The surface this antibody Fv covers has two partly hydrophobic patches and, between them, a loop crowded with acidic side chains. It belongs to a Rho termination factor N-terminal domain-containing protein from Acinetobacter.

Target: MKTTVVIALTSAVVIEGEIRKKGDEVEVSHALAQDLLRRGRGTLVEGDAEDQEIDLATLTKAQLIDFALQEYELELDASLTKDKLIEAIQAAAEAE

Starting design: VH: QVQLVQSGAEVKKPGSSVKVSCKASGYIFGLFPISWVRQAPGQGLEYLGYINLQNDRTNYNDKFKGRVTITADKSTSTAYMELSSLRSEDTAVYYCARNGELKGKIAVDVWGQGTMVTVSS VL: DVVMTQSPLSLPVTLGQPASISCRSSQSLSLEDEDTYLYWFQQRPGQSPRRLIYKVSNRASGVPDRFSGSGSGTDFTLKISRVEAEDVGVYYCMQKVYRNRTFGQGTKLEIK

Folding the sequences together gives this model.
């Protein structure tokens, strides 16, 4: 098995004579991965695999309060709006 | 406190399967991926795969060629790793871990205590 | 697979002295406009591993500032500025740039 980089395409691209679509994950050489990334045609899969963005807006206020305490040891006031809870969590994440 | 607690040690015969459990507590289980790593006695670490609990997608190390299956039960906050067609070289401590990111920051790194799986005739 | 080669494999160190661990990859881990996904893990005797350094040089939460990471391309280094008794253990580098993540073989740090 050759050493390959996996790229998730963000637009249609011709690779090895075949049209590949937006959203396809392609296994390519390091050189081709460089080219695709430089042209803005994809994103690195392996590096970002466990680094999925957590959409805090999908959490309830109760879940946001628990999340802040669990992940940042941040005690948040239940009287805050959901938007303010999210803002406080994001600020704590940046301070780390 | 965020915690991952794994099932107990197992002794298996070659050709059989093992399913190791990893029960999460102290956090919202569905928000973070769970990864699996093993360590043969006196050896280094080897990656097995992960499950993304937001969408149930999995990724596996090709070395295992479909012998590994990673699943989860969100109702019990438990992840599972099943390894089939066991060989003596699969003897190892198996770890589950939560080591994802939150918006470009590393989330709290948590590992289970490990599960010894011994494969012997 | 990308081979990650650590040096030395055994590292006896006097308390209070610096330590340095090298990790070399068989293929470049650098990609244009991407962070370099090179990680360091610590495993103390009898314990599970823990993440020390992510993306070459960033300390994970709770990791003392005496630990630092550096490097690029194929050559990476973990440094401990002043070794303490609690630093005894095995250190692993890992890449998650290429398909199938791989770890180095480990460096055992001991107090002499």
């Amino acid at each position: 098995m050759k050493t390959t980089v996996v790229i998730a395409l963000t637009s249609a691209v011709v690779i090895e004579g075949e049209i590949r679509k937006k959203g396809d994950e392609v296994e390519v050489s390091h050189a081709l991965a460089q080219d695709l990334l430089r042209r803005g045609r994809g994103t690195l899969v392996e590096g970002d695999a466990e680094d999925q963005e957590i959409d805090l807006a999908t959490l309830t206020k109760a879940q946001l309060i628990d999340f802040a305490l669990q992940e940042y040891e941040l005690e948040l006031d239940a009287s805050l709006t959901k938007d303010k809870l999210i803002e406080a969590i994001q600020a704590a994440a940046e301070a780390e | 406190q965020v915690q991952l607690v794994q099932s107990g040690a197992e002794v298996k015969k070659p050709g059989s399967s093992v399913k190791v459990s990893c029960k999460a507590s102290g956090y919202i289980f569905g928000l973070f991926p769970i990864s699996w790593v093993r360590q043969a006695p006196g050896q280094g670490l080897e990656y097995l795969g992960y499950i993304n609990l937001q969408n149930d997608r999995t990724n596996y190390n090709d070395k295992f060629k479909g012998r590994v299956t990673i699943t989860a039960d969100k109702s019990t906050s438990t992840a599972y790793m099943e390894l089939s067609s066991l060989r003596s070289e699969d003897t190892a401590v198996y770890y589950c871990a939560r080591n994802g990111e939150l918006k470009g920051k590393i989330a709290v790194d948590v590992w289970g205590q490990g599960t010894m799986v011994t494969v012997s005739s | 697979d990308v081979v990650m080669t650590q040096s030395p494999l055994s590292l006896p160190v006097t308390l209070g002295q610096p330590a340095s661990i090298s990790c070399r990859s068989s293929q470049s881990l650098s990609l244009e406009d991407e962070d370099t996904y090179l990680y360091w893990f610590q495993q103390r005797p009898g314990q599970s591993p823990r993440r020390l350094i992510y993306k070459v040089s960033n300390r994970a939460s709770g990791v003392p500032d005496r630990f630092s990471g550096s490097g690029s391309g194929t050559d990476f280094t973990l440094k401990i500025s002043r070794v303490e008794a609690e630093d005894v253990g095995v250190y692993y580098c890992m890449q998650k740039v290429y398909r199938n993540r791989t770890f180095g073989q480990g460096t055992k740090l001991e107090i002499k």

Every structure and outcome here comes from prediction, and none from measurement. Numbering is sequential along each chain; binder residues carry VH or VL, and unmarked residues are the target's. Each mutant is made from the running best and compared with it.

What happens with VL L31→D/Y98→H, where the leucine rests against H30, Q34, L37 and L44, and the tyrosine against T3, V5 and H30? Predicted affinity falls, and the mutant cannot be placed reliably. Burying a carboxylate beside leucines is probably costly, though either swap could be responsible.

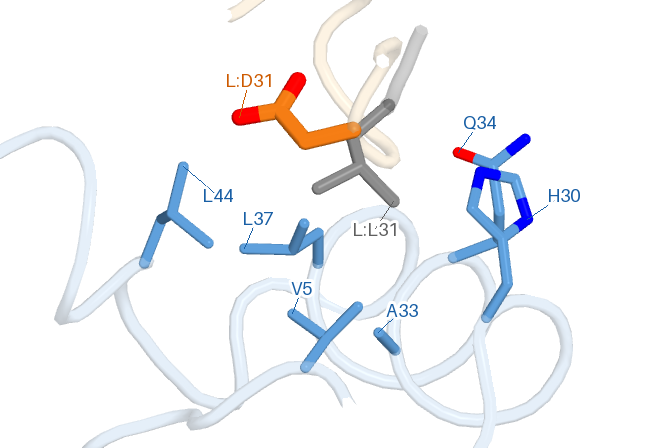
VL L31→D laid onto the earlier pose near L37 and L44, with the old side chain gray, the new orange and target residues blue. Each close-up shows one of several predicted models, with close polar atoms joined by dashes; only those that persist from model to model count as bonds in the text.

How does VH L31→D/A107→S fare, given that this leucine meets I54, L59 and F67 while the alanine has no regular partner? The calculation disfavors it. The aspartate only grazes Q52, and the serine Y72. New hydrogen bonds elsewhere apparently cannot repay the lost hydrophobic packing.

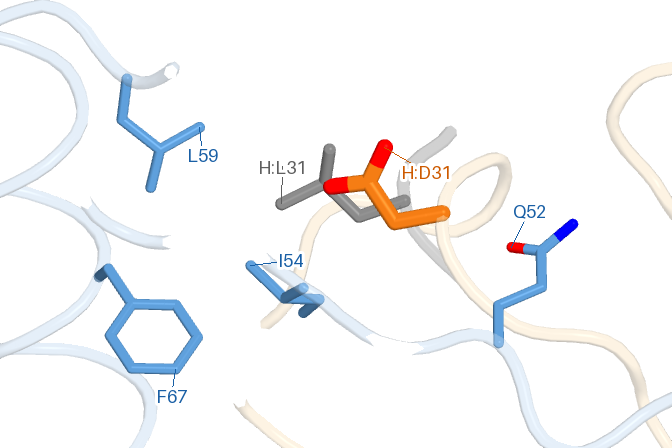
VH L31→D beside Q52, I54, L59 and F67.

What of VH N99→S, which shortens a side chain that just brushes E50? Predicted affinity holds level, and the swap is not kept. Serine hydrogen-bonds to D51, perhaps merely replacing a bond to water.

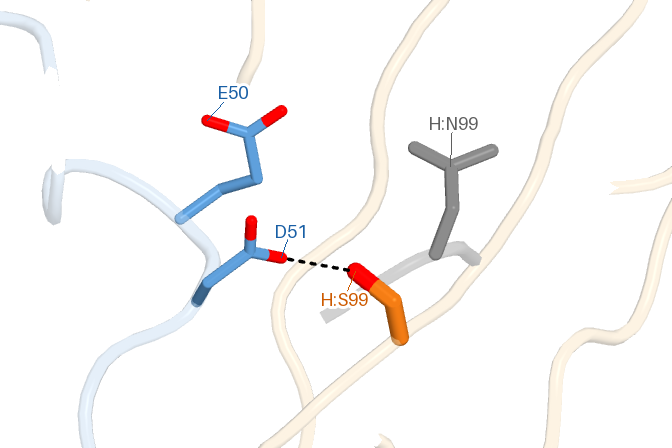
VH N99→S with E50 and D51.

What follows from VH F32→V/VL L31→Y, which removes a ring from I54, F67 and E71 and adds one on the L37 patch? The mutant is disfavored by the calculation. Valine reaches only I54, while tyrosine keeps the leucine's partners and adds A33, so the missing phenylalanine is the likelier cause.

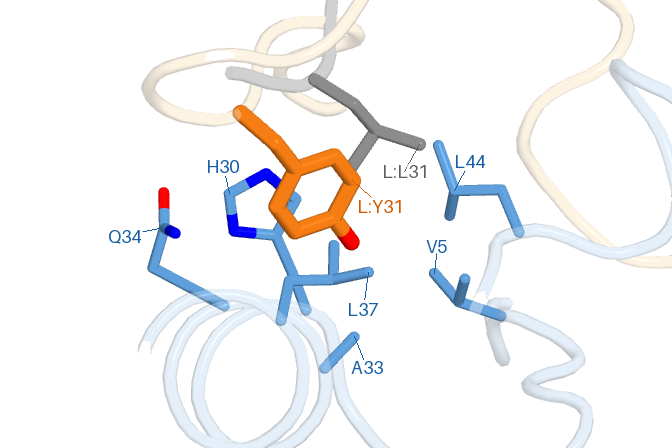
VL L31→Y among H30, A33, Q34, L37 and L44.

Where does VH K105→L/VL R99→H lead, when the lysine lies along A93, E94 and E96, and the arginine holds the T4 backbone, touches V6 and pairs with E27? Predicted affinity falls steeply. No dependable pose emerges, but both swaps remove positive charge near glutamates, a plausible penalty.

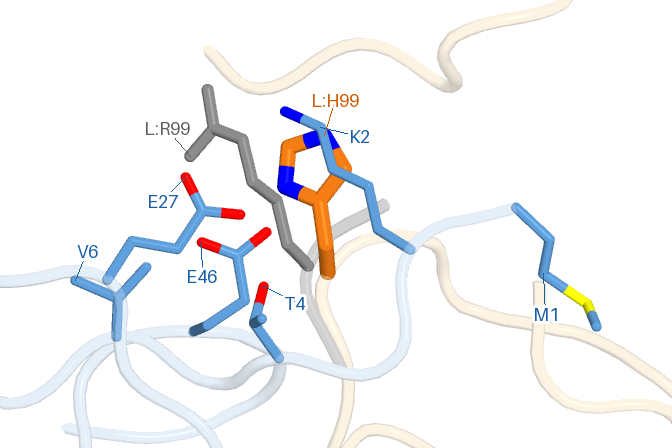
VL R99→H near T4, V6 and E27.

And VH L102→F/VL R101→Q, replacing a leucine against I54, F67 and Y72 and an arginine salt-bridged to E46 and E50? Predicted affinity falls. The binder shifts, phenylalanine trades Y72 for L56, and glutamine merely skims Q52. The broken salt bridges may explain it, though the ring's bulk could contribute.

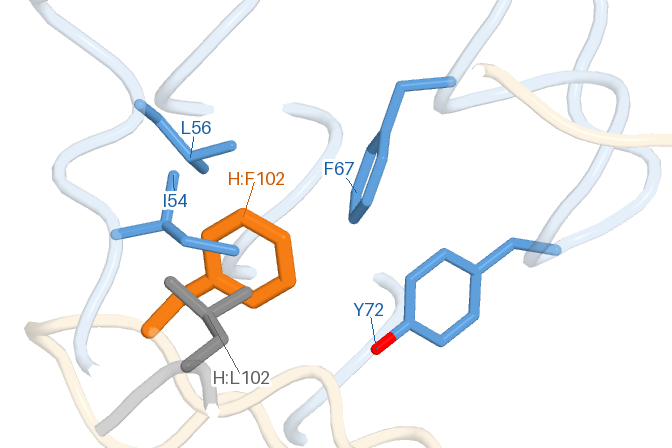
VH L102→F among I54, L56, F67 and Y72.

What does VH R98→E/VL Y37→L do, when the arginine pairs with E71 and the tyrosine covers L44 and G47 while hydrogen-bonding to D48? The calculation disfavors the pair. In a shifted pose, glutamate finds no lasting partner and leucine hardly reaches L44. Neither can donate a side-chain hydrogen bond to a carboxylate, which probably matters here.

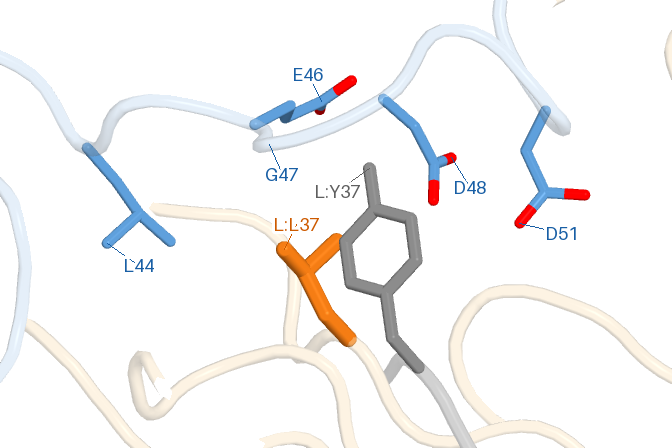
VL Y37→L beside L44, G47 and D48.

How about VL K96→A, at a lysine that bonds to the G47 backbone and forms salt bridges with E50 and D51? Predicted affinity is about unchanged, and the starting design stays. Alanine loses those contacts, but the binder resettles and VH R57 pairs with E50, possibly compensating.

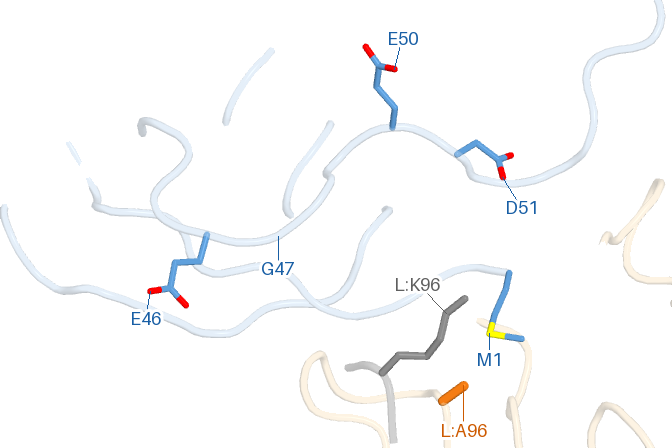
VL K96→A near G47, E50 and D51.

What comes of VL S28→Y/Y37→M, changing a serine at the edge of H30 and that same tyrosine over L44, G47 and D48? The calculation strongly disfavors it and yields no trustworthy pose. Losing VL Y37 is again a suspect, though neither mutant isolates it.

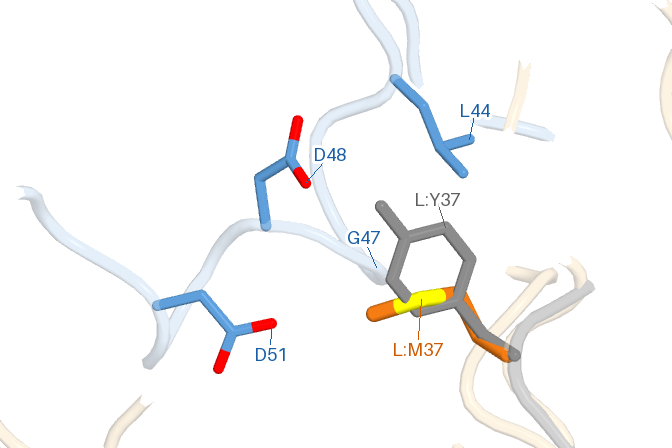
VL Y37→M laid onto the earlier pose near L44, G47 and D48.

What would you expect from VH E101→T, where the glutamate lies against D51? Predicted affinity rises sharply, and this becomes the running best. Threonine hydrogen-bonds to the backbone of D51 and E53, while its own backbone pairs with Q52 and I54. Removing repulsion between carboxylates probably lets the two loops close together, and VH N99 and VH G100 gain hydrogen bonds too.

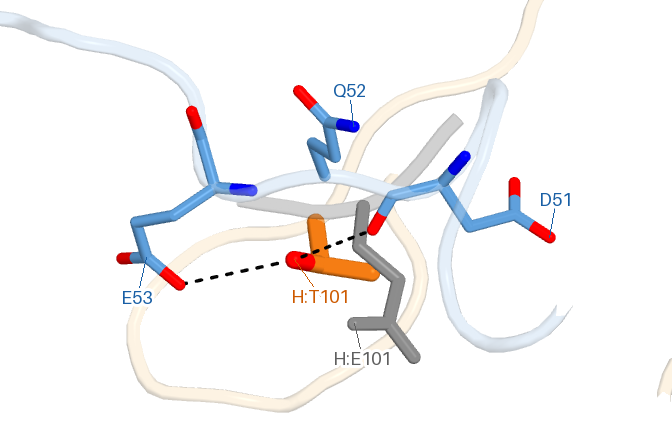
VH E101→T with D51, Q52 and E53.

How does VH S35→K/N99→Y compare, when the serine scarcely meets E50 and the asparagine now touches E50 and bonds to D51? There is a large fall in predicted affinity. Lysine gains a salt bridge to E50, but tyrosine drops the D51 bond and VH G100 loses its bonds to E50 and D51. Since serine was tolerated at VH 99, added bulk may be prying the loops apart.

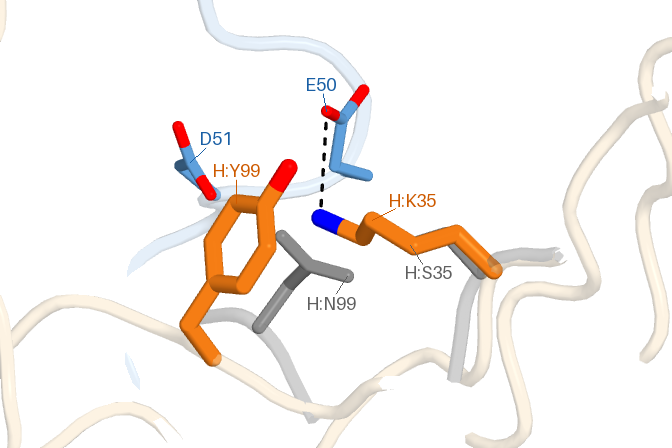
VH S35→K/N99→Y beside E50 and D51.

What about VL S61→Y/R99→D, where the serine bonds to E96 and the arginine engages T4, V6 and E27? It is heavily disfavored by the calculation. Tyrosine lets go of E96. Aspartate keeps the T4 backbone bond and pairs with K2, but sits near E27 and E46, where repulsion probably contributes to the loss.

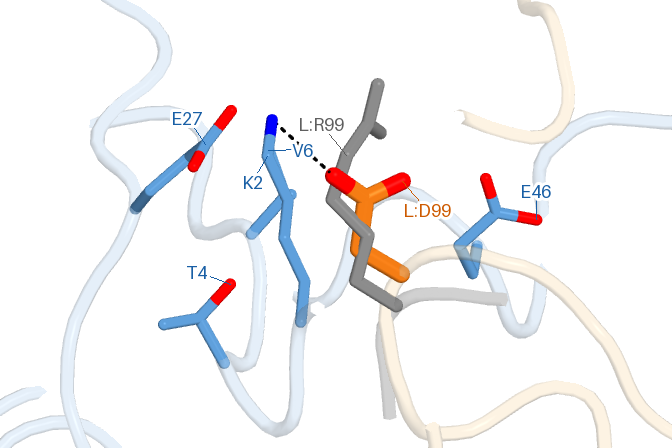
VL R99→D among K2, T4, V6, E27 and E46.

Does VH I106→P matter, when the isoleucine only brushes D51? Predicted affinity falls. Proline makes no lasting contact, and VH N99 and VH G100 lose hydrogen bonds to the acidic loop. Its constrained backbone may reshape CDR-H3.

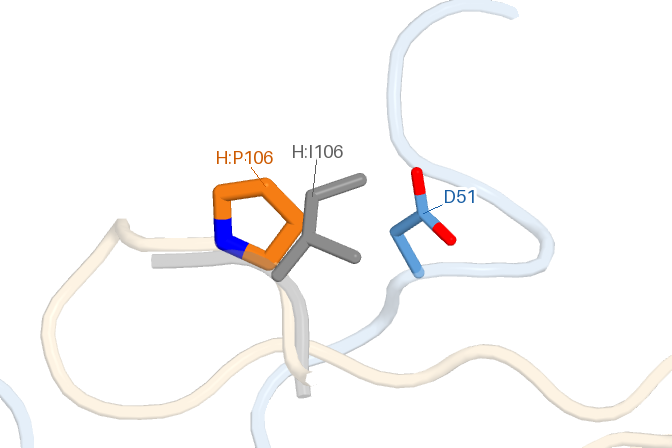
VH I106→P near D51.

What happens with VL K96→R, at the lysine holding G47, E50 and D51? Predicted affinity falls a long way. Arginine keeps the same partners, so its own contacts do not explain this. VH N99 and VH G100 lose hydrogen bonds, however, suggesting that the larger group crowds its neighbors.

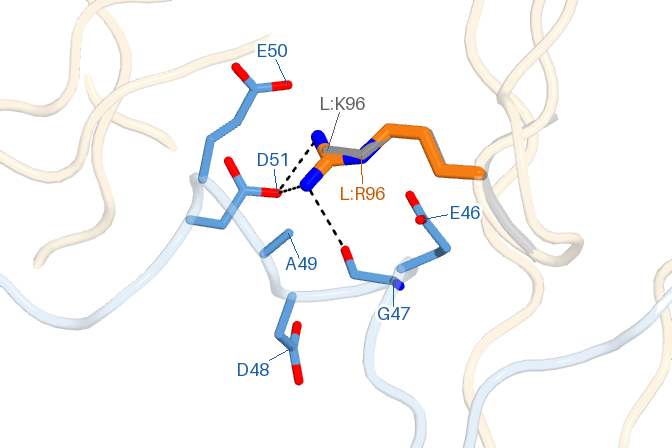
VL K96→R beside G47, E50 and D51.

Where does VH P33→A/L102→V leave us, with the proline on E50 and the leucine now against L56, F67, Y72 and A93? The calculation favors it, and both swaps join the running best. Alanine still meets E50, valine keeps F67 and A93, and VH N52 and VH N55 gain hydrogen bonds to Q52. Either smaller residue might let CDR-H2 settle closer.

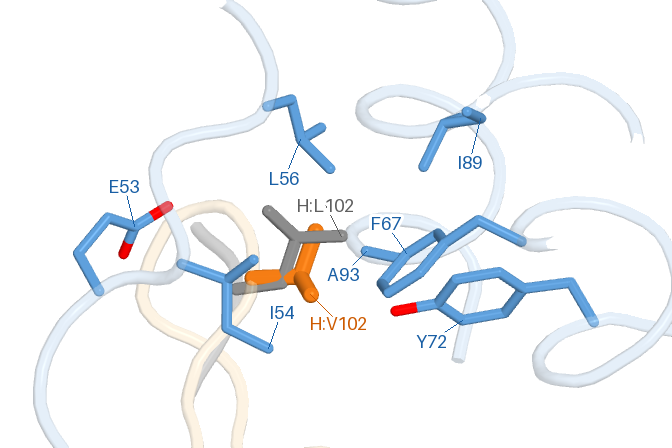
VH L102→V among L56, F67, Y72 and A93.

What does VH N99→S do in this setting, where the asparagine touches E50 and bonds to D51? Predicted affinity again hardly moves, so asparagine stays. Serine retains E50 but lacks the D51 bond, which seems dispensable by itself.

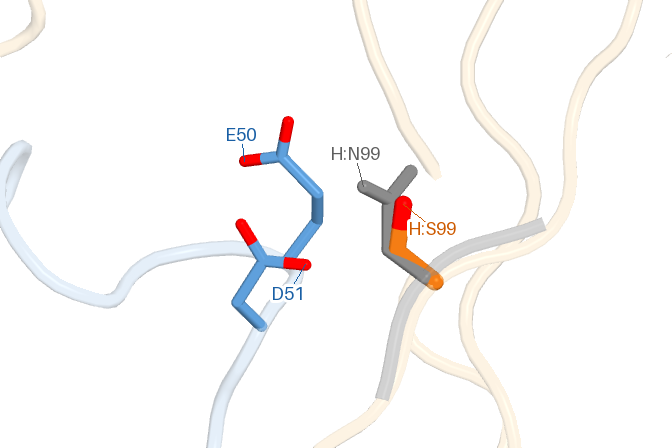
VH N99→S next to E50 and D51.

And VL S30→D/V97→L, where the serine's backbone bonds to H30 and the valine barely reaches V5 and L44? Predicted affinity rises, and both swaps are carried forward. Aspartate preserves the backbone bond, leucine settles against L44, and VH Y50 and VL R101 gain contact with E46. Longer hydrophobic reach is a plausible reason, though the swaps are not tested separately.

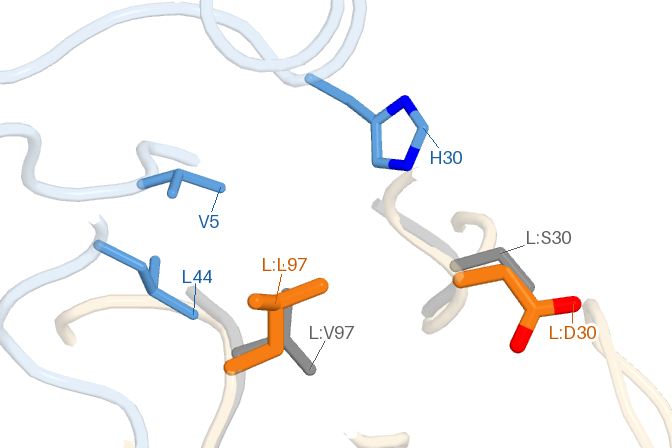
VL S30→D/V97→L with V5, H30 and L44.

How does VH N52→R/VL N100→Y fare, when the first asparagine bonds to Q52 and the A49 backbone, and the second to the K2 backbone? The calculation disfavors it. Arginine keeps the A49 bond but only leans on Q52, and tyrosine has no stable partner. The small amides probably fit these hydrogen-bonding sites more closely.

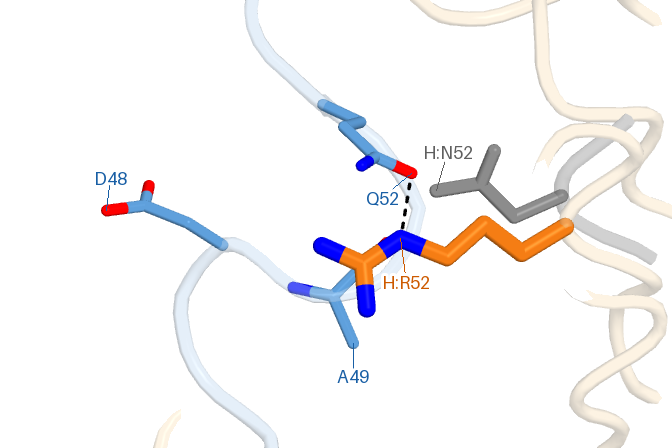
VH N52→R near D48, A49 and Q52.

The best design overall carries VH P33→A/E101→T/L102→V and VL S30→D/V97→L. The calculation strongly favors it over the start and models its interface with confidence.

Final design: VH: QVQLVQSGAEVKKPGSSVKVSCKASGYIFGLFAISWVRQAPGQGLEYLGYINLQNDRTNYNDKFKGRVTITADKSTSTAYMELSSLRSEDTAVYYCARNGTVKGKIAVDVWGQGTMVTVSS VL: DVVMTQSPLSLPVTLGQPASISCRSSQSLDLEDEDTYLYWFQQRPGQSPRRLIYKVSNRASGVPDRFSGSGSGTDFTLKISRVEAEDVGVYYCMQKLYRNRTFGQGTKLEIK

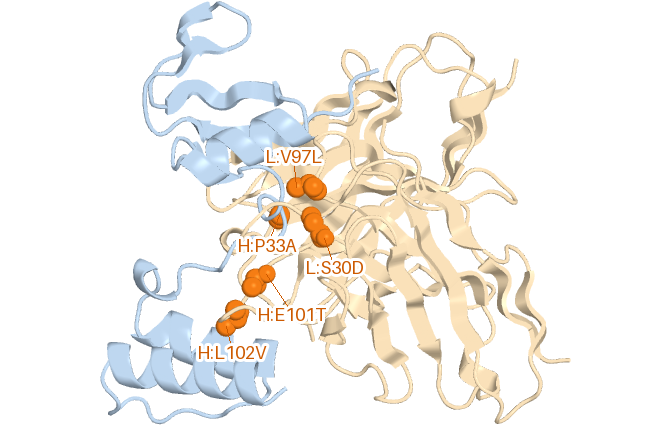
The final complex, with the target pale blue, the binder pale orange and side chains changed from the start as orange spheres.

What, then, does this target want? The predictions favor hydrophobic cover on both patches: VH L31, VH F32 and a compact VH V102 around F67, and VL L31, VL Y37 and VL L97 around L44. Along the acidic loop they favor a small, neutral hydrogen-bonding residue at VH 101, the clearest single gain, with modest polar side chains at VH 52 and VH 99. They also appear to favor arginines at VH 98, VL 99 and VL 101, facing target glutamates, although that evidence comes from paired swaps.

The predictions argue against carboxylates on the hydrophobic patches or facing D51 and E27, proline at VH 106, and extra bulk around E50 and D51, even when it brings a complementary charge.